Side-chain edits in a nanobody against a DUF4437 protein

The target was a DUF4437 domain-containing protein from Gammaproteobacteria, with this sequence: MKKFILLIASIIFSQALHAADDIKSVVLKEEKKQFVTVMDPIQFADVYGDASTKSYGRFGKFPANFETPMHVHSHGYRAIVVKGLMTNPFGDEKNAPVMKPGSFWSVKAGDNHKTACVSDVSCEFFVYSEHSFDFKVVDEK

The starting binder was this nanobody, numbered sequentially along the chain: QLQLVESGGGLVQAGGSMRLSCAASRNIFDYAVGWHRQAPGKQRELVAKIVWNYKAYADSVKGRFTISRDNTKNTVYLQMNSLKVEDTAVYYCAATDLRTGEAYWGQGTQVTVSS

Co-folded model of the target and the binder:
Amino acid sequence: MKKFILLIASIIFSQALHAADDIKSVVLKEEKKQFVTVMDPIQFADVYGDASTKSYGRFGKFPANFETPMHVHSHGYRAIVVKGLMTNPFGDEKNAPVMKPGSFWSVKAGDNHKTACVSDVSCEFFVYSEHSFDFKVVDEK
Amino acid sequence: QLQLVESGGGLVQAGGSMRLSCAASRNIFDYAVGWHRQAPGKQRELVAKIVWNYKAYADSVKGRFTISRDNTKNTVYLQMNSLKVEDTAVYYCAATDLRTGEAYWGQGTQVTVSS
């Protein structure tokens, strides 16, 4: 029994240390971004993690004059505008602030919102979350 | 299974107009819906697409073709104006589920533009 307890404690301790540091030193230059269509016409260029299954950080790209429908996420995220002019109205908000490059926004899990590129040029943003990404459109009756 | 049925094709003189319809068997708001065409001996090409309120067109049809939808009829339209002989093709409706990436195709409708 005593040897068995020591074995279990050693395994648990080793696994906890293994999971403590997943950060890698990296530089991604702008010209090395690889945008792919994930949810047409929305594109993403991955930086770290995996948005489909775990934590992530990635650049997003919207065409000019593009607005999502009203939607929700199972997990929240944080974002920074990189290029273009964007809005992120919550609920029935009619006069959401126009966000220029350098602006920040966040979305809480379950909050109804839209995200839009309101400029005549395409928009880019950096988005990150500790949890995976999903997208569920909210239909009005 | 989502079913798509194209209609509205036929013979038309160059310079004429024609409207294609793509009737879906259920609501397709959460789909990327596109019109594709394939001329004899050529690869199939995207002509127009609609995703929510977003519309995009191939350069060869910009200003002449308009994609639209009627959500109450689960139908997507392609209005084709100023038709050219080069527009002669089989036109296909395709819908891709935005959540799963699964694609569905209609049977196609022939458009023939005579000089």
């Amino acid at each position: 029994m005593k040897k068995f307890i020591l074995l279990i404690a050693s395994i648990i301790f080793s696994q906890a240390l293994h999971a403590a540091d997943d950060i890698k030193s990296v530089v991604l230059k702008e010209e090395k971004k690889q945008f792919v269509t994930v949810m047409d016409p929305i594109q993403f260029a991955d930086v770290y993690g995996d948005a489909s299954t775990k934590s992530y950080g990635r650049f997003g790209k919207f065409p000019a004059n593009f607005e999502t429908p009203m939607h929700v996420h199972s997990h929240g995220y944080r974002a920074i505008v990189v290029k273009g002019l964007m809005t992120n109205p919550f609920g029935d908000e009619k006069n959401a602030p126009v966000m220029k490059p350098g602006s920040f926004w966040s979305v809480k899990a379950g909050d109804n919102h839209k995200t839009a590129c309101v400029s005549d040029v395409s928009c880019e943003f950096f988005v990150y979350s500790e949890h995976s990404f999903d997208f569920k459109v909210v239909d009005e009756k | 299974q989502l079913q798509l049925v194209e209609s509205g094709g036929g013979l038309v003189q160059a310079g004429g107009s024609m409207r294609l319809s793509c009737a879906a068997s259920r609501n397709i708001f959460d789909y990327a819906v596109g019109w594709h065409r394939q001329a004899p001996g050529k690869q199939r090409e995207l002509v127009a697409k609609i995703v929510w309120n977003y519309k995009a067109y191939a350069d060869s049809v910009k200003g002449r073709f308009t994609i639209s939808r009627d959500n109450t009829k689960n139908t997507v339209y392609l209005q084709m104006n100023s038709l050219k002989v080069e527009d002669t093709a089989v036109y296909y409706c395709a819908a891709t589920d935005l959540r799963t990436g699964e694609a569905y195709w209609g049977q196609g409708t022939q458009v023939t533009v005579s000089s």

Nothing here was measured: all structures and outcomes were computed predictions.

The first step, W52V, replaced the binder's Trp52 in CDR2, which lay against target Met39, Phe66, Pro69 and Phe135. All told, the variant was predicted to bind far more weakly than the start. It could not be placed reliably on the target. Valine is hydrophobic, but was probably too small to cover this broad nonpolar patch.

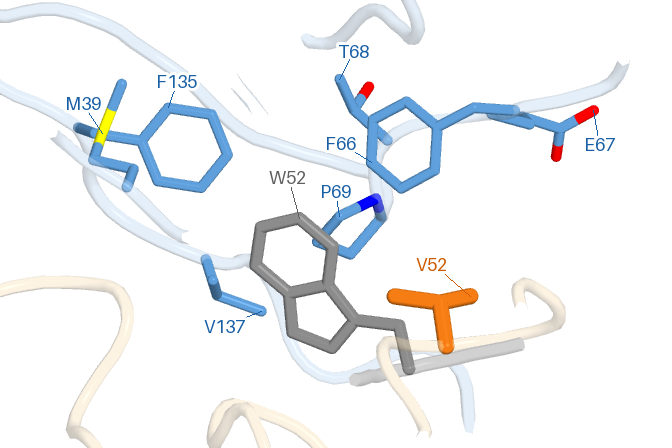
W52V near target Met39, Phe66, Pro69 and Phe135, with the old side chain gray, the new one orange and target residues blue. Dashes in these pictures mark polar contacts in a single prediction; the text counts only contacts that most of the models share.

Next, F29G removed a CDR1 ring that only grazed target Pro69 and Val137. Scored against the target, the variant showed a large loss in predicted affinity, and its pose was uncertain. Such light contacts hardly explained the loss; glycine may have loosened the loop or left a gap in its packing.

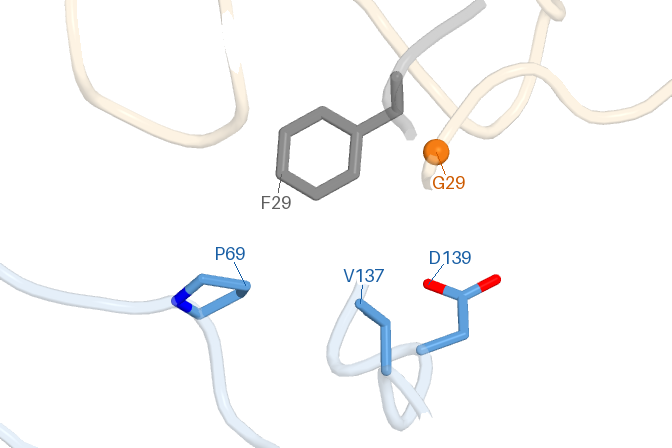
F29G beside target Pro69, Val137 and Asp139.

W52F put a phenyl ring where the binder's tryptophan met target Met39, Phe66, Pro69 and Phe135. The model suggested that this left affinity far lower than before. No dependable pose emerged, so aromatic character alone was apparently no substitute for tryptophan's larger fused rings.

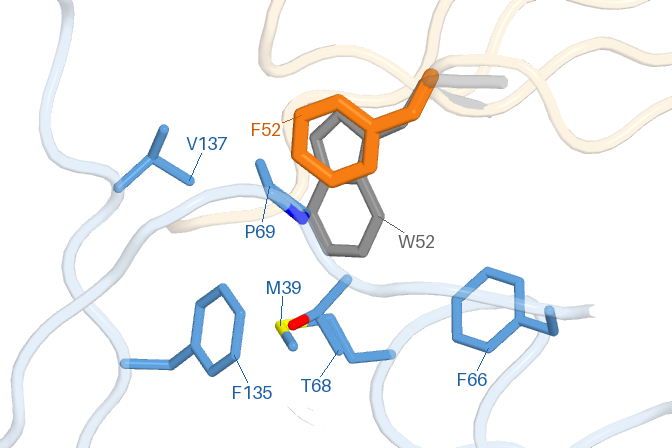
W52F laid onto the earlier design's pose, among target Met39, Phe66, Pro69 and Phe135.

The next step paired W52Y, at the same patch, with L98H, at a CDR3 leucine resting on target Met39. Overall, the variant was expected to bind much more weakly, and the model found no convincing complex. Both edits brought polar groups to nonpolar contacts, a plausible cost that could not be assigned to either alone.

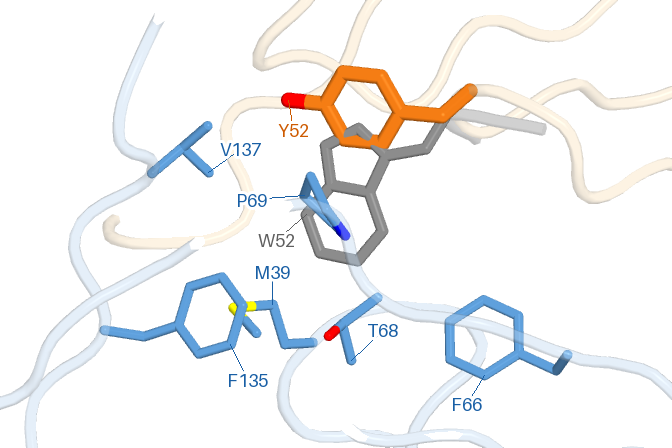
W52Y overlaid on the earlier design's pose, with target Met39, Phe66, Pro69 and Phe135.

N53D changed a CDR2 asparagine that had no consistent contact with the target. The computed result was a large loss in affinity, with no trustworthy pose. Lost contacts could not account for it, although the new negative charge may have been unwelcome near target Glu67.

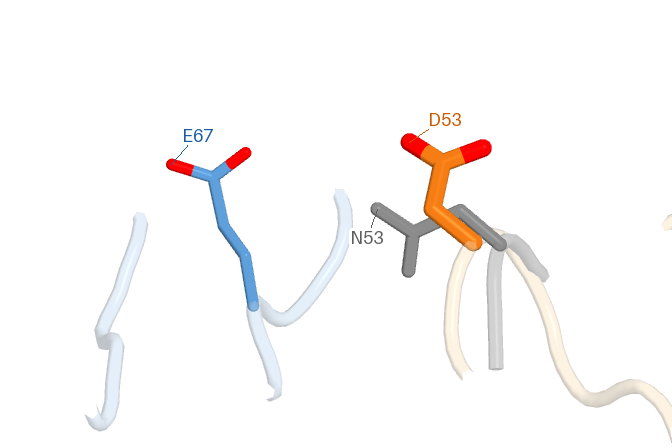
N53D next to target Glu67.

W52R exchanged the binder's tryptophan, still against target Met39, Phe66, Pro69 and Phe135, for arginine. The model put affinity far below that of the start, which remained the current lead. The variant's placement was unresolved. Arginine is large, but burying its charge among nonpolar groups would probably be costly.

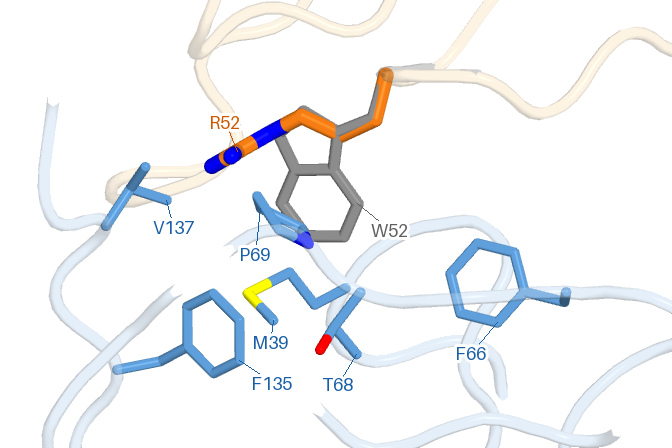
W52R superposed on the earlier design's pose, facing target Met39, Phe66, Pro69 and Phe135.

F29I and R99L came together. The binder's Phe29 had brushed target Pro69 and Val137, while its Arg99 in CDR3 had no regular partner. All told, the variant was predicted to bind far more strongly, and it became the current lead. Ile29 settled against target Val137 and Leu99 against target Met39, and the binder's unedited Asn53 gained hydrogen bonds to the backbone of target Asn65 and Glu67. The aliphatic side chains may have seated the whole binder better, though their separate shares were unknown.

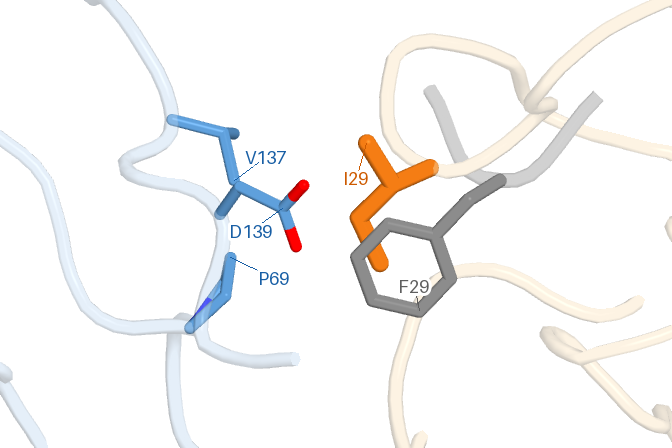
F29I beside target Pro69, Val137 and Asp139.

On that background, N53Y replaced the asparagine bonded to the backbone of target Asn65 and Glu67, and Y54F removed the hydroxyl from a CDR2 ring touching target Pro41, Pro63 and Phe66. Against the target, the pair gave a large loss in modelled affinity and no reliable pose. A bulky ring at position 53 could have disrupted the hydrogen bonds, but the missing hydroxyl might also have mattered.

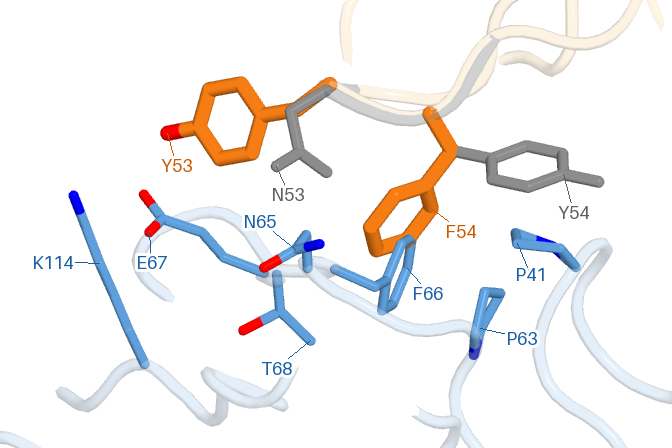
N53Y and Y54F laid onto the earlier design's pose, near target Pro41, Pro63, Asn65, Phe66 and Glu67.

L98G deleted a binder side chain that now leaned on target Met39 and Asp40. The model suggested that this left affinity much lower, and it settled on no clear arrangement. Glycine offered no side chain for packing and probably made CDR3 more flexible.

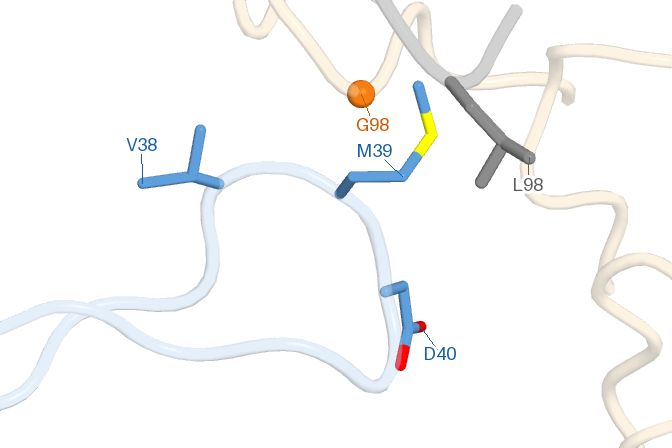
L98G alongside target Val38, Met39 and Asp40.

Y54I substituted a branched side chain for the ring against target Pro41, Pro63 and Phe66. On balance, the variant was expected to bind far more weakly. Its pose was doubtful. Aromatic faces pack well against proline and phenylalanine, and isoleucine likely lacked the necessary reach and flatness.

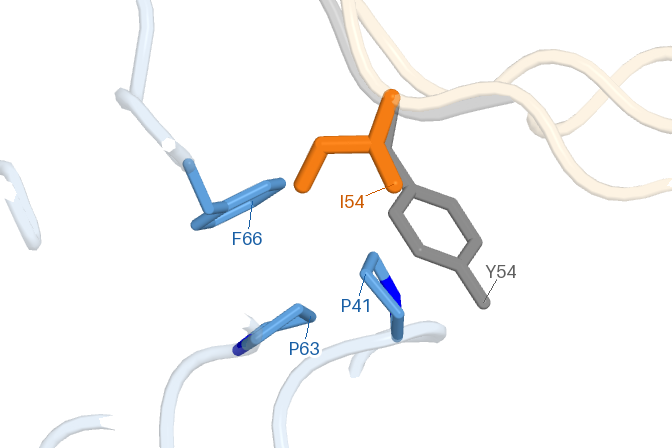
Y54I overlaid on the earlier design's pose, with target Pro41, Pro63 and Phe66.

K49N altered the CDR2 lysine that lay against target Asp40 and formed a salt bridge with it. Scored against the target, the variant showed a large predicted loss in affinity. Asn49 made a hydrogen bond to that aspartate, but other contacts shifted. Binder Trp52 and Leu99 left target Met39, with Leu99 meeting target Phe133 and Asp134, while binder Leu98 lost target Asp40 and gained Phe135. The charge pair may therefore have helped hold the interface in register.

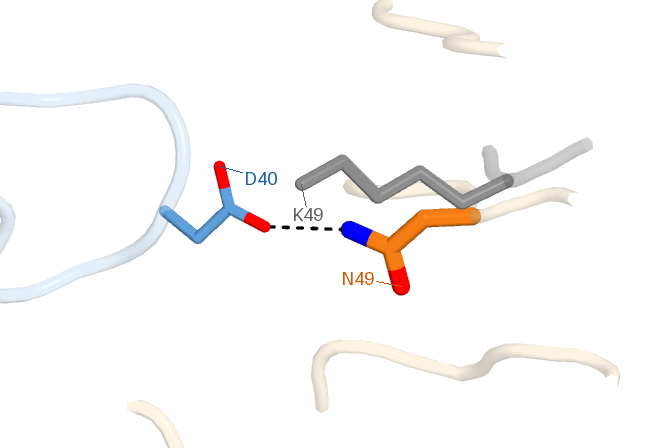
K49N opposite target Asp40.

N53S shortened the side chain that hydrogen-bonded to the backbone of target Asn65 and Glu67. According to the model, affinity ended up far lower than in the current lead. Ser53 merely skimmed target Glu67. Although polar, serine seemed too short to stand in for the amide.

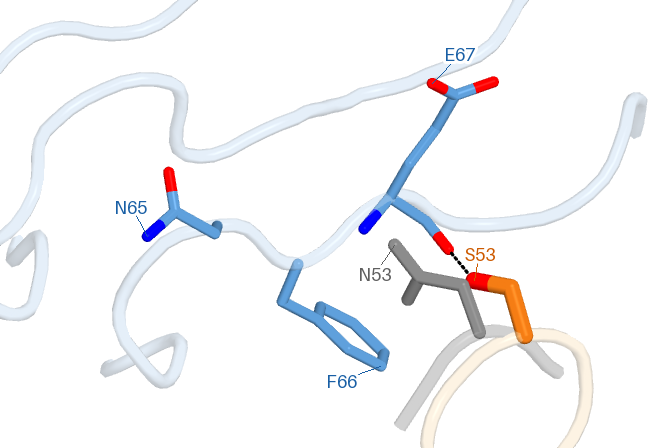
N53S near target Asn65, Phe66 and Glu67.

G101K added a side chain at a CDR3 glycine with no lasting target contact. All told, the variant was predicted to bind more strongly, and the edit joined the current lead. Lys101 formed a hydrogen bond to the backbone of target Val38. Its length presumably let it extend the interface along the strand carrying target Met39.

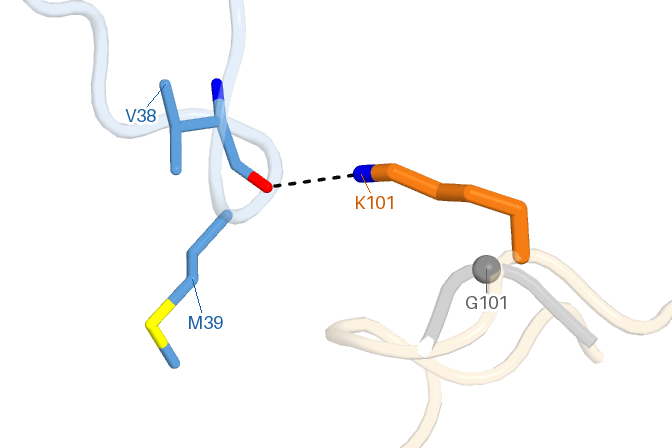
G101K beside target Val38 and Met39.

L98V trimmed a leucine whose steady contact in this lead was target Asp40. The computed outcome was a loss in affinity. Val98 only brushed target Val38, Met39 and Asp40; elsewhere, binder Asp30 gained packing against target Val137, and binder Trp52 lost its contact with target Thr68. Together with the glycine variant, this suggested that position 98 needed leucine's reach.

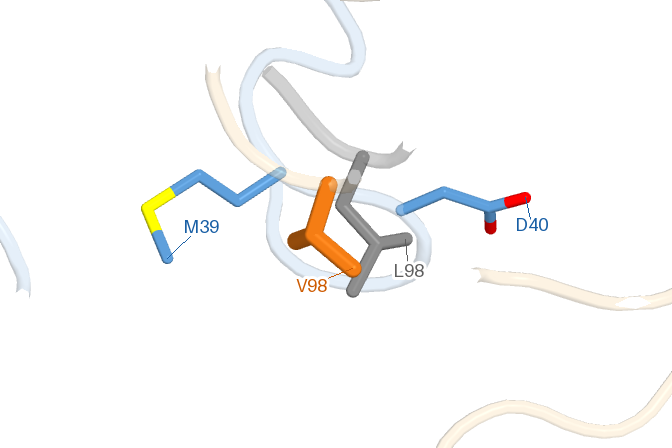
L98V next to target Met39 and Asp40.

N53H and K101F were then combined. The binder's Asn53 had bonded to the backbone of target Asn65 and Glu67 and touched target Phe66, while its Lys101 had bonded to the backbone of target Val38. The model suggested that the pair left affinity far lower, without a credible pose. The rings probably could not reproduce those bonds, though neither edit was tested alone.

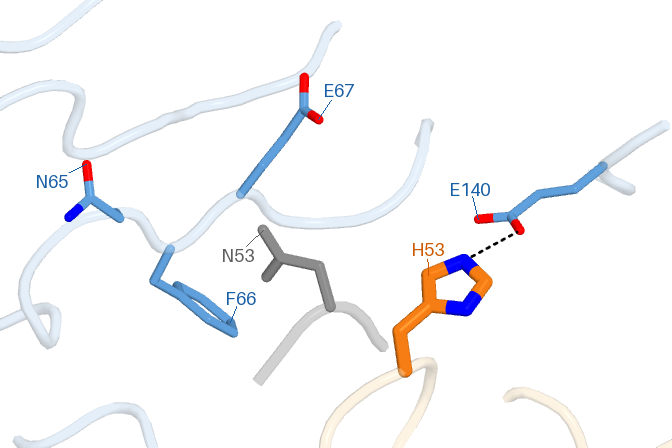
N53H among target Asn65, Phe66 and Glu67.

D30L replaced a CDR1 aspartate that was only in glancing contact with target Val137. Overall, the variant was expected to bind more strongly, and it became the current lead. Leu30 nestled against target Phe135 and Val137. That nonpolar surface likely suited leucine better than a carboxylate, which is costly to strip of water.

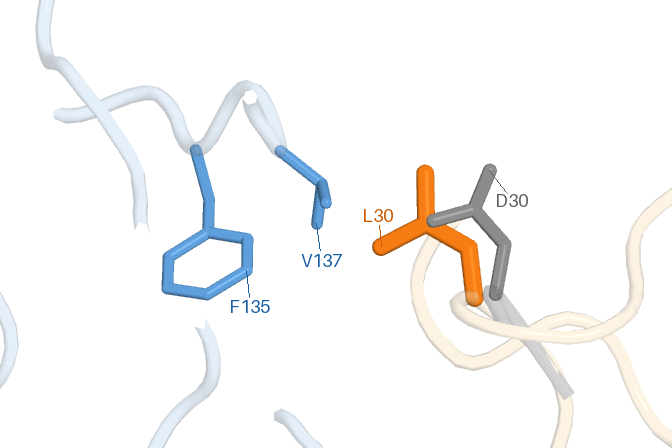
D30L facing target Phe135 and Val137.

Another step combined I29M, at the isoleucine against target Val137, with K49N, at the lysine paired with target Asp40. Scored against the target, the variant showed a loss in predicted affinity, and neither edit was kept. Met29 reached target Pro69 as well as Val137, while Asn49 again offered a hydrogen bond in place of the salt bridge. The earlier K49N result made the lost charge the likelier cause, but methionine's own effect was not isolated.

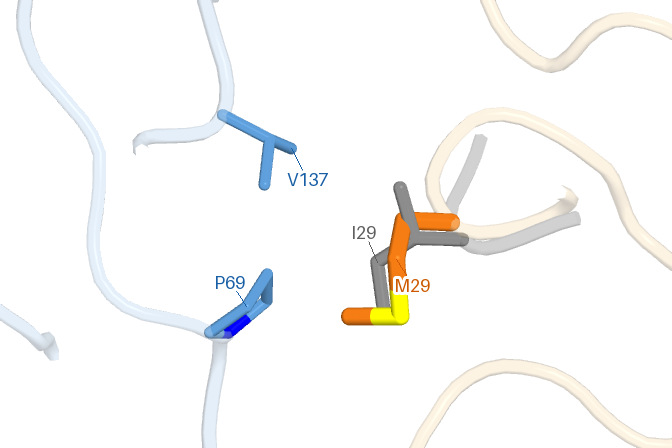
I29M beside target Pro69 and Val137.

The best design of the series carried F29I, D30L, R99L and G101K. It ranked far above the start, with a confidently predicted interface, and had this sequence: QLQLVESGGGLVQAGGSMRLSCAASRNIILYAVGWHRQAPGKQRELVAKIVWNYKAYADSVKGRFTISRDNTKNTVYLQMNSLKVEDTAVYYCAATDLLTKEAYWGQGTQVTVSS

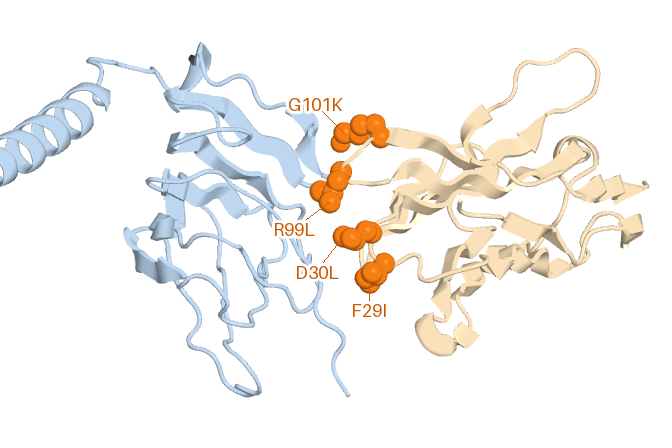
The whole final complex, with the target pale blue, the binder pale orange and side chains that differ from the start as orange spheres.

The predictions favored an interface built around the binder's CDR2. Trp52 covered target Met39, Ile42, Phe66, Thr68, Pro69 and Phe135, and the aromatic Tyr54 lay against target Pro41, Pro63 and Phe66. Asn53 supplied an amide for the backbone of target Asn65 and Glu67, and Lys49 a positive charge for target Asp40. Binder Val51 touched target Asp40 and Pro41 but was never varied.

Around that core, the predictions favored aliphatic side chains on the binder: Ile29 and Leu30 toward target Val137 and its neighbor Phe135, and Leu98 and Leu99 toward target Met39, with Ile29 and Leu99 supported only as a pair. They also favored a long hydrogen-bond donor, Lys101, toward the backbone of target Val38. They argued against smaller or charged residues at binder position 52, aspartate or serine at 53, isoleucine at 54, neutral asparagine at 49, glycine at 29, and shortening the leucine at 98.